# Tuning a minibinder against an SH3b domain

The target is an SH3b domain-containing protein from Rhodobacterales.

Target sequence: MLRHFLLASALAGVATLAGANDLDVPITENPYRDCEAAWYSIGQVQGLNPDGDGFLSVRSGPGSHFRKLDEVYNGDRLTIYEARGDWFGVVYRDDGSDFGCSTTPRPLPYRFKGWVHRNWVRVLDIG

Starting minibinder: MERVYTREEREELLRRLREALEDVQRRKRENKERAAAGLPVRSGNATVESIVTGIDVPEGAYSLDEDEFLLKEEIRRLE

All structures and binding effects described here are computed predictions, not measurements.

## The loop at 61 and helix 3

Problem: Suppose only mutations that improve predicted binding are worth keeping. Does Ala61Val qualify?

Solution: It doesn't; predicted binding falls, so the starting sequence remains the working design. Both residues hydrogen-bond to target Arg59 through the backbone. Valine adds no contact, and its bulk may suit this loop poorly.

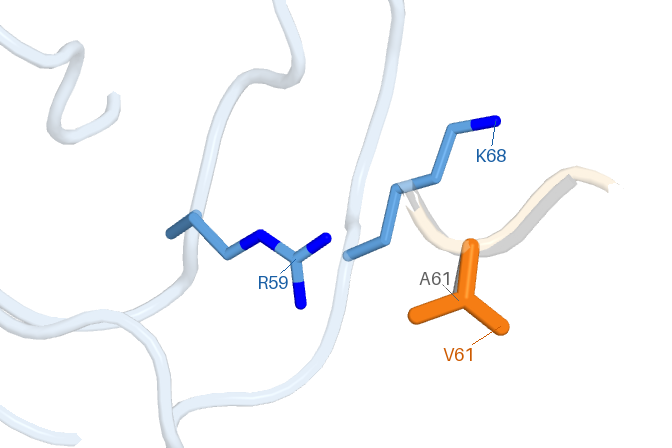
Ala61Val near target Arg59 and Lys68, with the old side chain gray, the new one orange and target residues blue. Only one of the repeated predictions is pictured each time, with dashes for its possible hydrogen bonds; the discussion ignores those that don't recur across predictions.

Problem: Does Phe69Trp leave predicted binding unchanged?

Solution: No, it goes down. Like phenylalanine, tryptophan rests against target His117, Asn119 and Trp120, and it adds a hydrogen bond to Asn119. But binder Leu64 loses touch with target Asp53, so the larger ring may nudge helix 3.

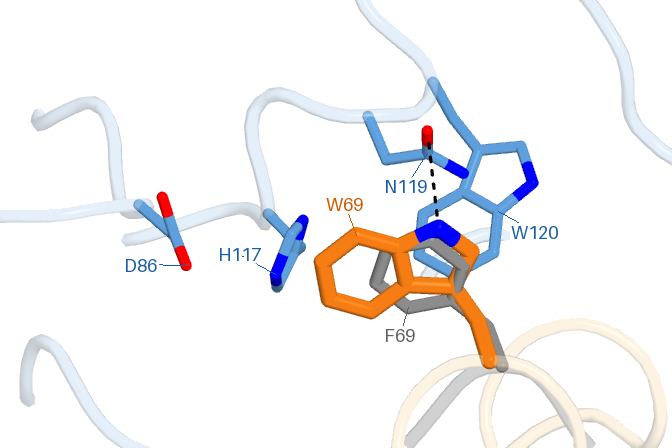
Phe69Trp with target Asp86, His117, Asn119 and Trp120.

Problem: Would the binder be predicted to bind better or worse after Glu66Asp?

Solution: Far worse, with no reliable placement on the target. Glu66 lies against target Leu56, Ser57 and Trp120 and hydrogen-bonds to both the backbone and side chain of Ser57. Aspartate keeps the charge but probably lacks the reach.

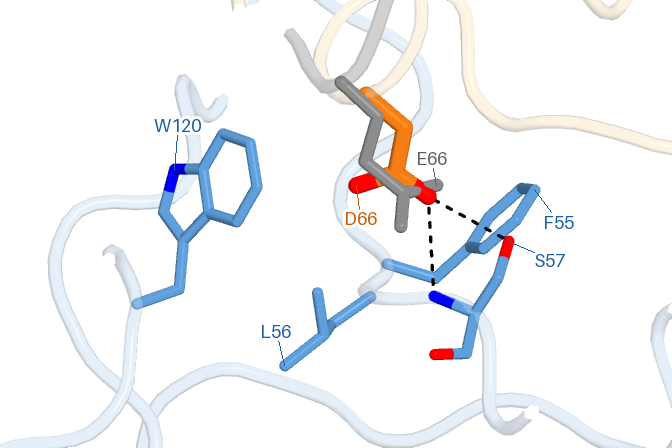
Glu66Asp with target Phe55, Leu56, Ser57 and Trp120.

Problem: Does Phe69Asn count as an improvement?

Solution: It doesn't; predicted binding drops. Asparagine still touches target Trp120 but gives up His117 and Asn119. Phenylalanine seems to cover this patch well without being oversized.

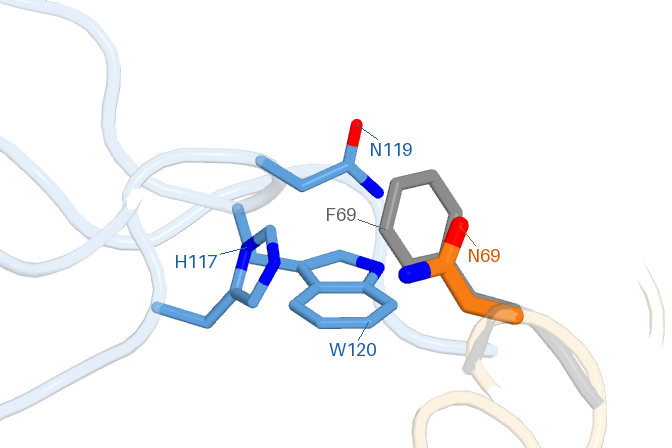
Phe69Asn with target His117, Asn119 and Trp120.

Problem: Is predicted binding the same after Ala61Ser/Leu64Thr?

Solution: No, it goes up, and this becomes the working design. Both positions keep their backbone hydrogen bonds and add one through a hydroxyl: Ser61 to target Arg59, Thr64 to target Asp53. Small polar groups plausibly suit these charged partners, though neither mutation can be credited alone.

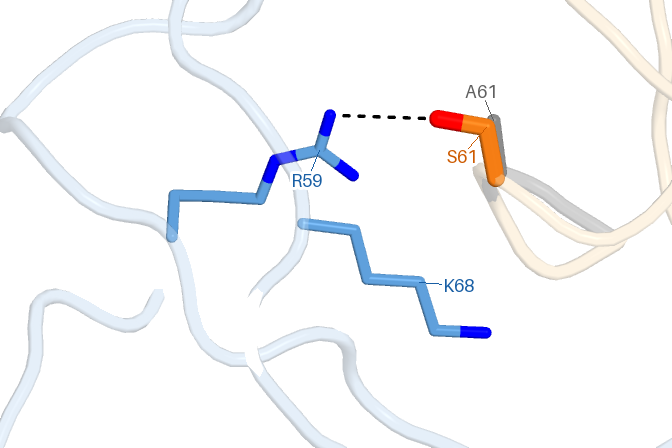
Ala61Ser with target Arg59 and Lys68.

Problem: Should we expect stronger or weaker binding from Ser61Tyr?

Solution: Much weaker, by the prediction. Position 61 trades both hydrogen bonds to target Arg59 for a backbone bond to target Lys68, and binder Tyr62 loses its bond to Arg59 too. As with valine, size may be the trouble.

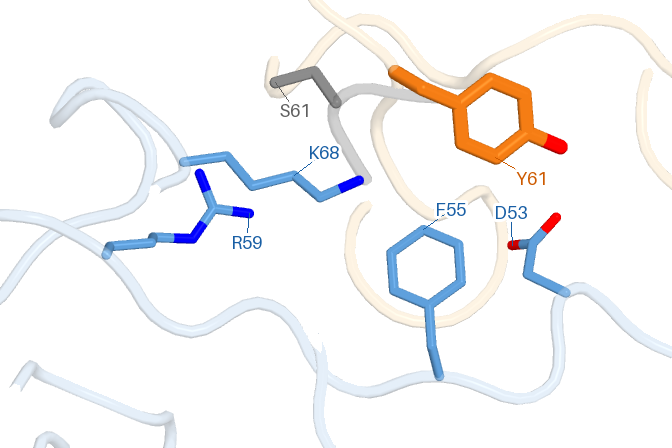
Ser61Tyr with target Asp53, Phe55, Arg59 and Lys68.

## Helix 1 and the acidic residues of helix 3

Problem: Does Lys32Asp earn a place by improving predicted binding?

Solution: It doesn't; binding is predicted to fall sharply. Lys32, on helix 1, grazes target Asp51, whereas aspartate grazes target Asn49. Binder Val41 also leaves target Asp53, and the backbone bonds of binder Gly60 and Ser61 rearrange. Negative charge beside this acidic target loop is a likely cause.

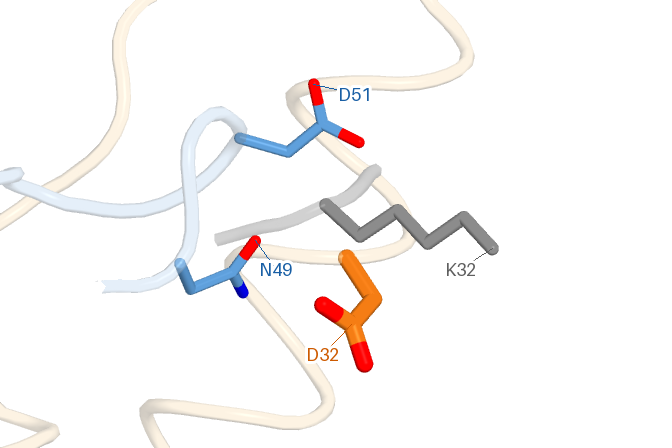
Lys32Asp with target Asn49 and Asp51.

Problem: Does Asp65Glu leave modelled binding where it is?

Solution: No, it drops a long way. The longer side chain still meets target Leu48 and Asn49 but loses the hydrogen bond to the Asn49 backbone. Binder Tyr62 also loses its bond to target Arg59.

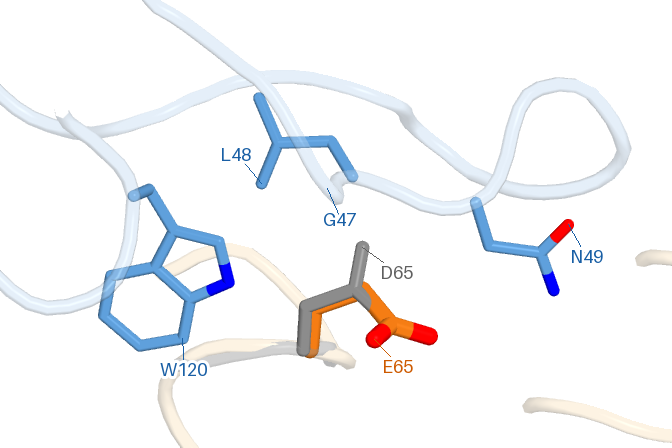
Asp65Glu with target Gly47, Leu48, Asn49 and Trp120.

Problem: Is binding expected to be better or worse with Asp65His?

Solution: Far worse, apparently. Histidine keeps the contacts with target Leu48 and Asn49, hydrogen bond included, and removes a negative charge near target Asp53. The contacts don't explain the loss, though both replacements are larger than aspartate, hinting at a tight fit.

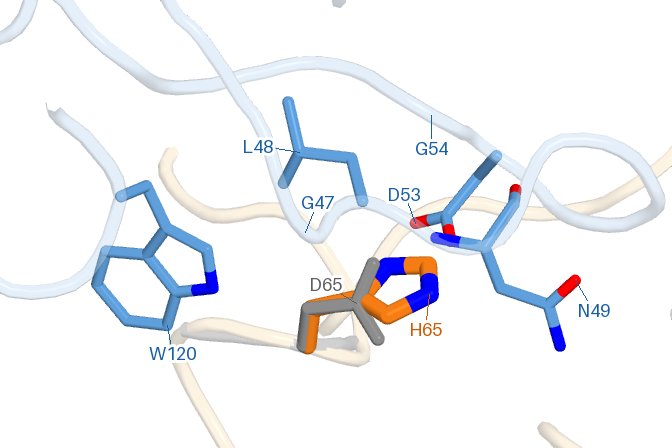
Asp65His with target Gly47, Leu48, Asn49, Asp53, Gly54 and Trp120.

Problem: Does Glu66Lys qualify as a gain?

Solution: It doesn't; predicted binding plunges, and no dependable complex emerges. Lysine is long, but it cannot accept hydrogen bonds from target Ser57 as glutamate can.

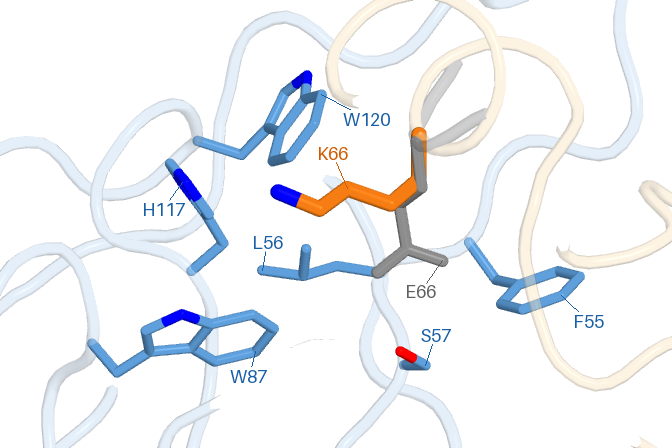
Glu66Lys laid onto the earlier design's pose, with target Phe55, Leu56, Ser57, Trp87, His117 and Trp120.

Problem: Does predicted binding hold steady with Glu66Ser?

Solution: No, it falls steeply. Serine touches target Trp120 and bonds to the backbone of target Phe55, but the contacts with Leu56 and Ser57 vanish. The site appears to need both length and a carboxylate.

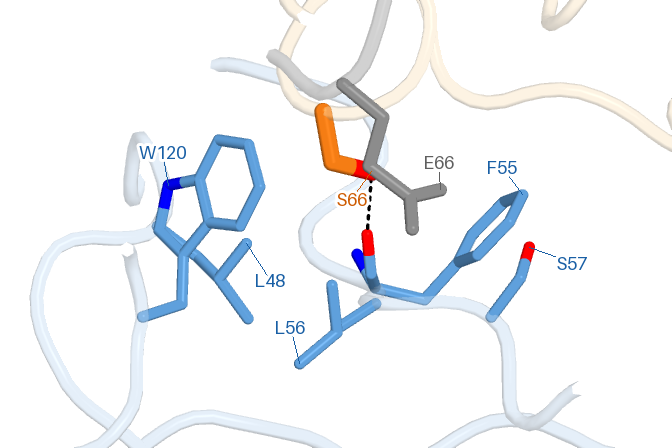
Glu66Ser with target Leu48, Phe55, Leu56, Ser57 and Trp120.

## The edges of the interface

Problem: Would predicted binding be better or worse after Val57Tyr?

Solution: Better, and the working design takes it on. Neither residue makes lasting contact with the target from this loop. Elsewhere, binder Ser43 and Glu49 gain hydrogen bonds to target Asp53 and Ser64 respectively, while binder Ser61 loses its side-chain bond to target Arg59. The effect may be indirect, through the loop's shape.

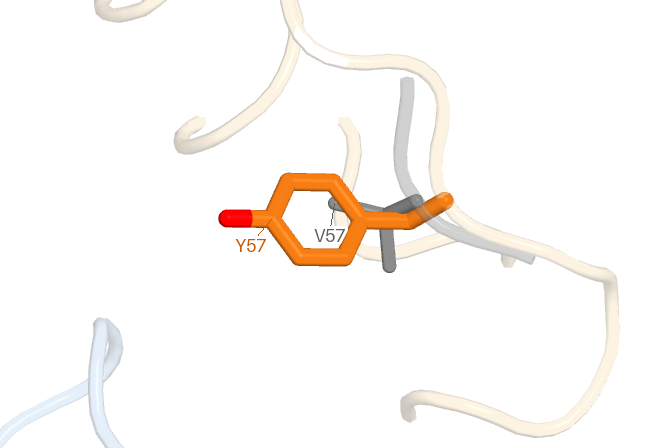
Val57Tyr, with no target residue close enough to draw.

Problem: If only predicted gains make the cut, does Ala35Lys?

Solution: It does; predicted binding rises, and the mutation joins the working design. Alanine only brushes target Asp51, while lysine lies against it and hydrogen-bonds to the backbone of target Pro50. Binder Ser43 lets go of target Asp53, but a long, positive side chain plausibly suits this acidic loop.

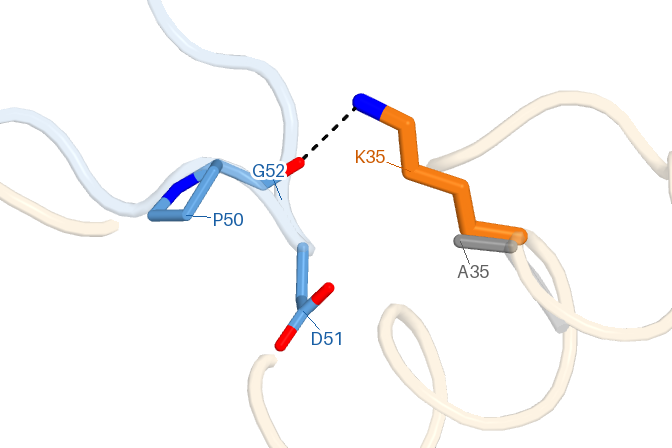
Ala35Lys with target Pro50, Asp51 and Gly52.

Problem: Does Arg42Asn leave computed binding unchanged?

Solution: No, it goes down. Both loop residues scarcely touch target Asp53, and binder Asn31 and Val41 even gain contact with target Gly52. The contacts don't account for the drop; losing positive charge near the acidic loop might.

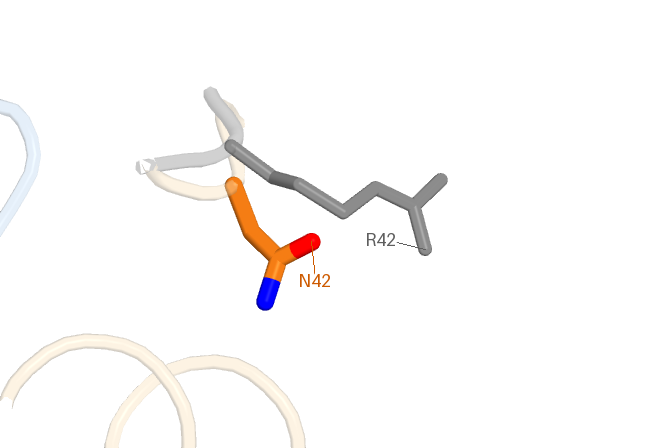
Arg42Asn, with no target residue near enough to show.

Problem: Would the binder fare better or worse with Glu49Tyr?

Solution: Far worse, in the prediction. Glu49, on helix 2, rests on target His65. Tyrosine spreads across target His65, Phe66 and Arg67 and adds a backbone bond to target Ser64. But the binder shifts, losing its contacts from Lys32, Val41 and Gly60. The ring may gain its new surface at the expense of the overall fit.

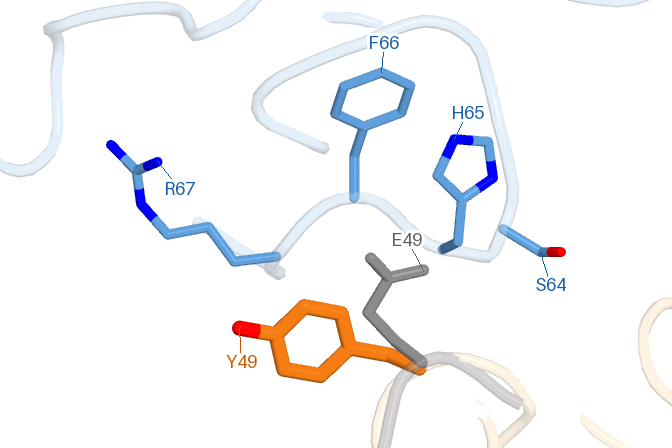
Glu49Tyr, with the old binder laid onto the new pose, beside target Ser64, His65, Phe66 and Arg67.

Problem: Does Lys35Leu/Glu66Leu pass as an improvement?

Solution: It doesn't; predicted binding falls heavily, and the binder finds no convincing position. Leucine side chains cannot make Lys35's hydrogen bond to target Pro50 or Glu66's to target Ser57. The other Glu66 mutations suggest that position could be responsible, but the two effects aren't separated.

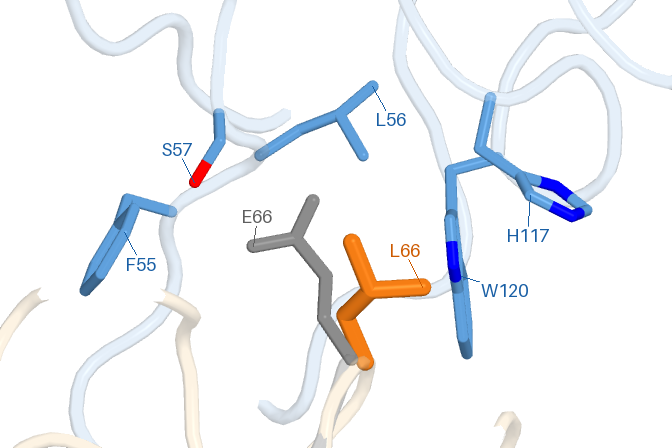
Glu66Leu with target Phe55, Leu56, Ser57, His117 and Trp120.

Problem: Is predicted binding unaffected by Asn31Arg?

Solution: No, it drops sharply, leaving no trustworthy pose. Asn31, on helix 1, skims target Asp51, Gly52 and Asp53. Arginine's charge should suit them, so its bulk may be the obstacle.

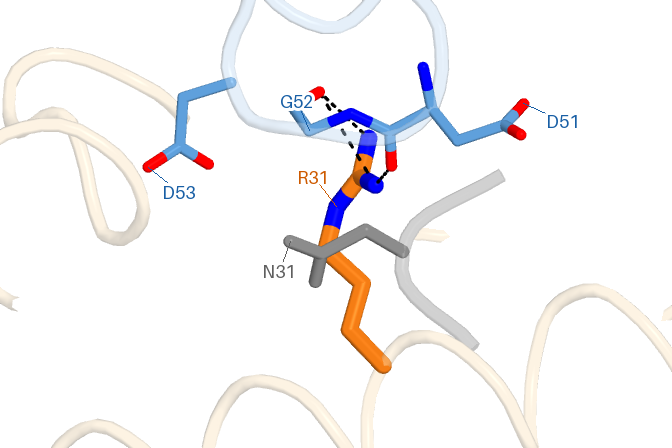
Asn31Arg with target Asp51, Gly52 and Asp53.

## The whole interface

The best design carries Ala35Lys/Val57Tyr/Ala61Ser/Leu64Thr. It is predicted to bind far better than the start, with a confidently modelled interface.

Final sequence: MERVYTREEREELLRRLREALEDVQRRKRENKERKAAGLPVRSGNATVESIVTGIDYPEGSYSTDEDEFLLKEEIRRLE

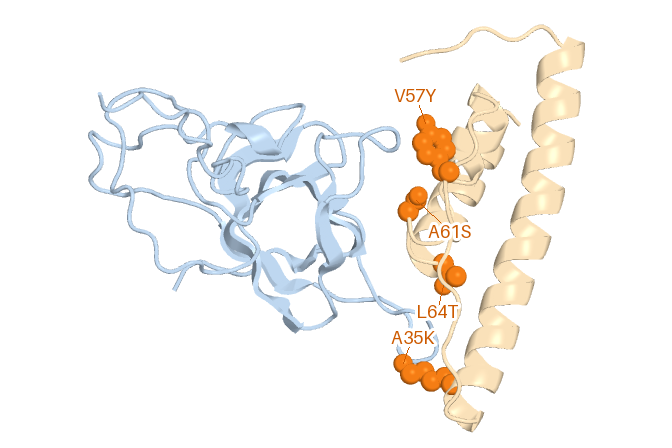
The final complex, with the target pale blue, the binder pale orange and side chains that differ from the start as orange spheres.

The predictions favor an interface built around helix 3 and the loop before it. On the binder, that means glutamate at 66 to reach target Ser57, a compact aspartate at 65 against target Leu48 and Asn49, and phenylalanine at 69 over target His117, Asn119 and Trp120. Small hydroxyl residues at 61 and 64, beside target Arg59 and Asp53, are favored as a pair.

Around that core, the models prefer lysines at binder 32 and 35 and arginine at 42, all near the target's acidic loop, plus tyrosine at 57 for less clear reasons. They argue against replacing Glu66, putting negative charge at 32, or adding bulk at 31, 49, 61, 65 or 69, even when the larger residue makes extra contacts.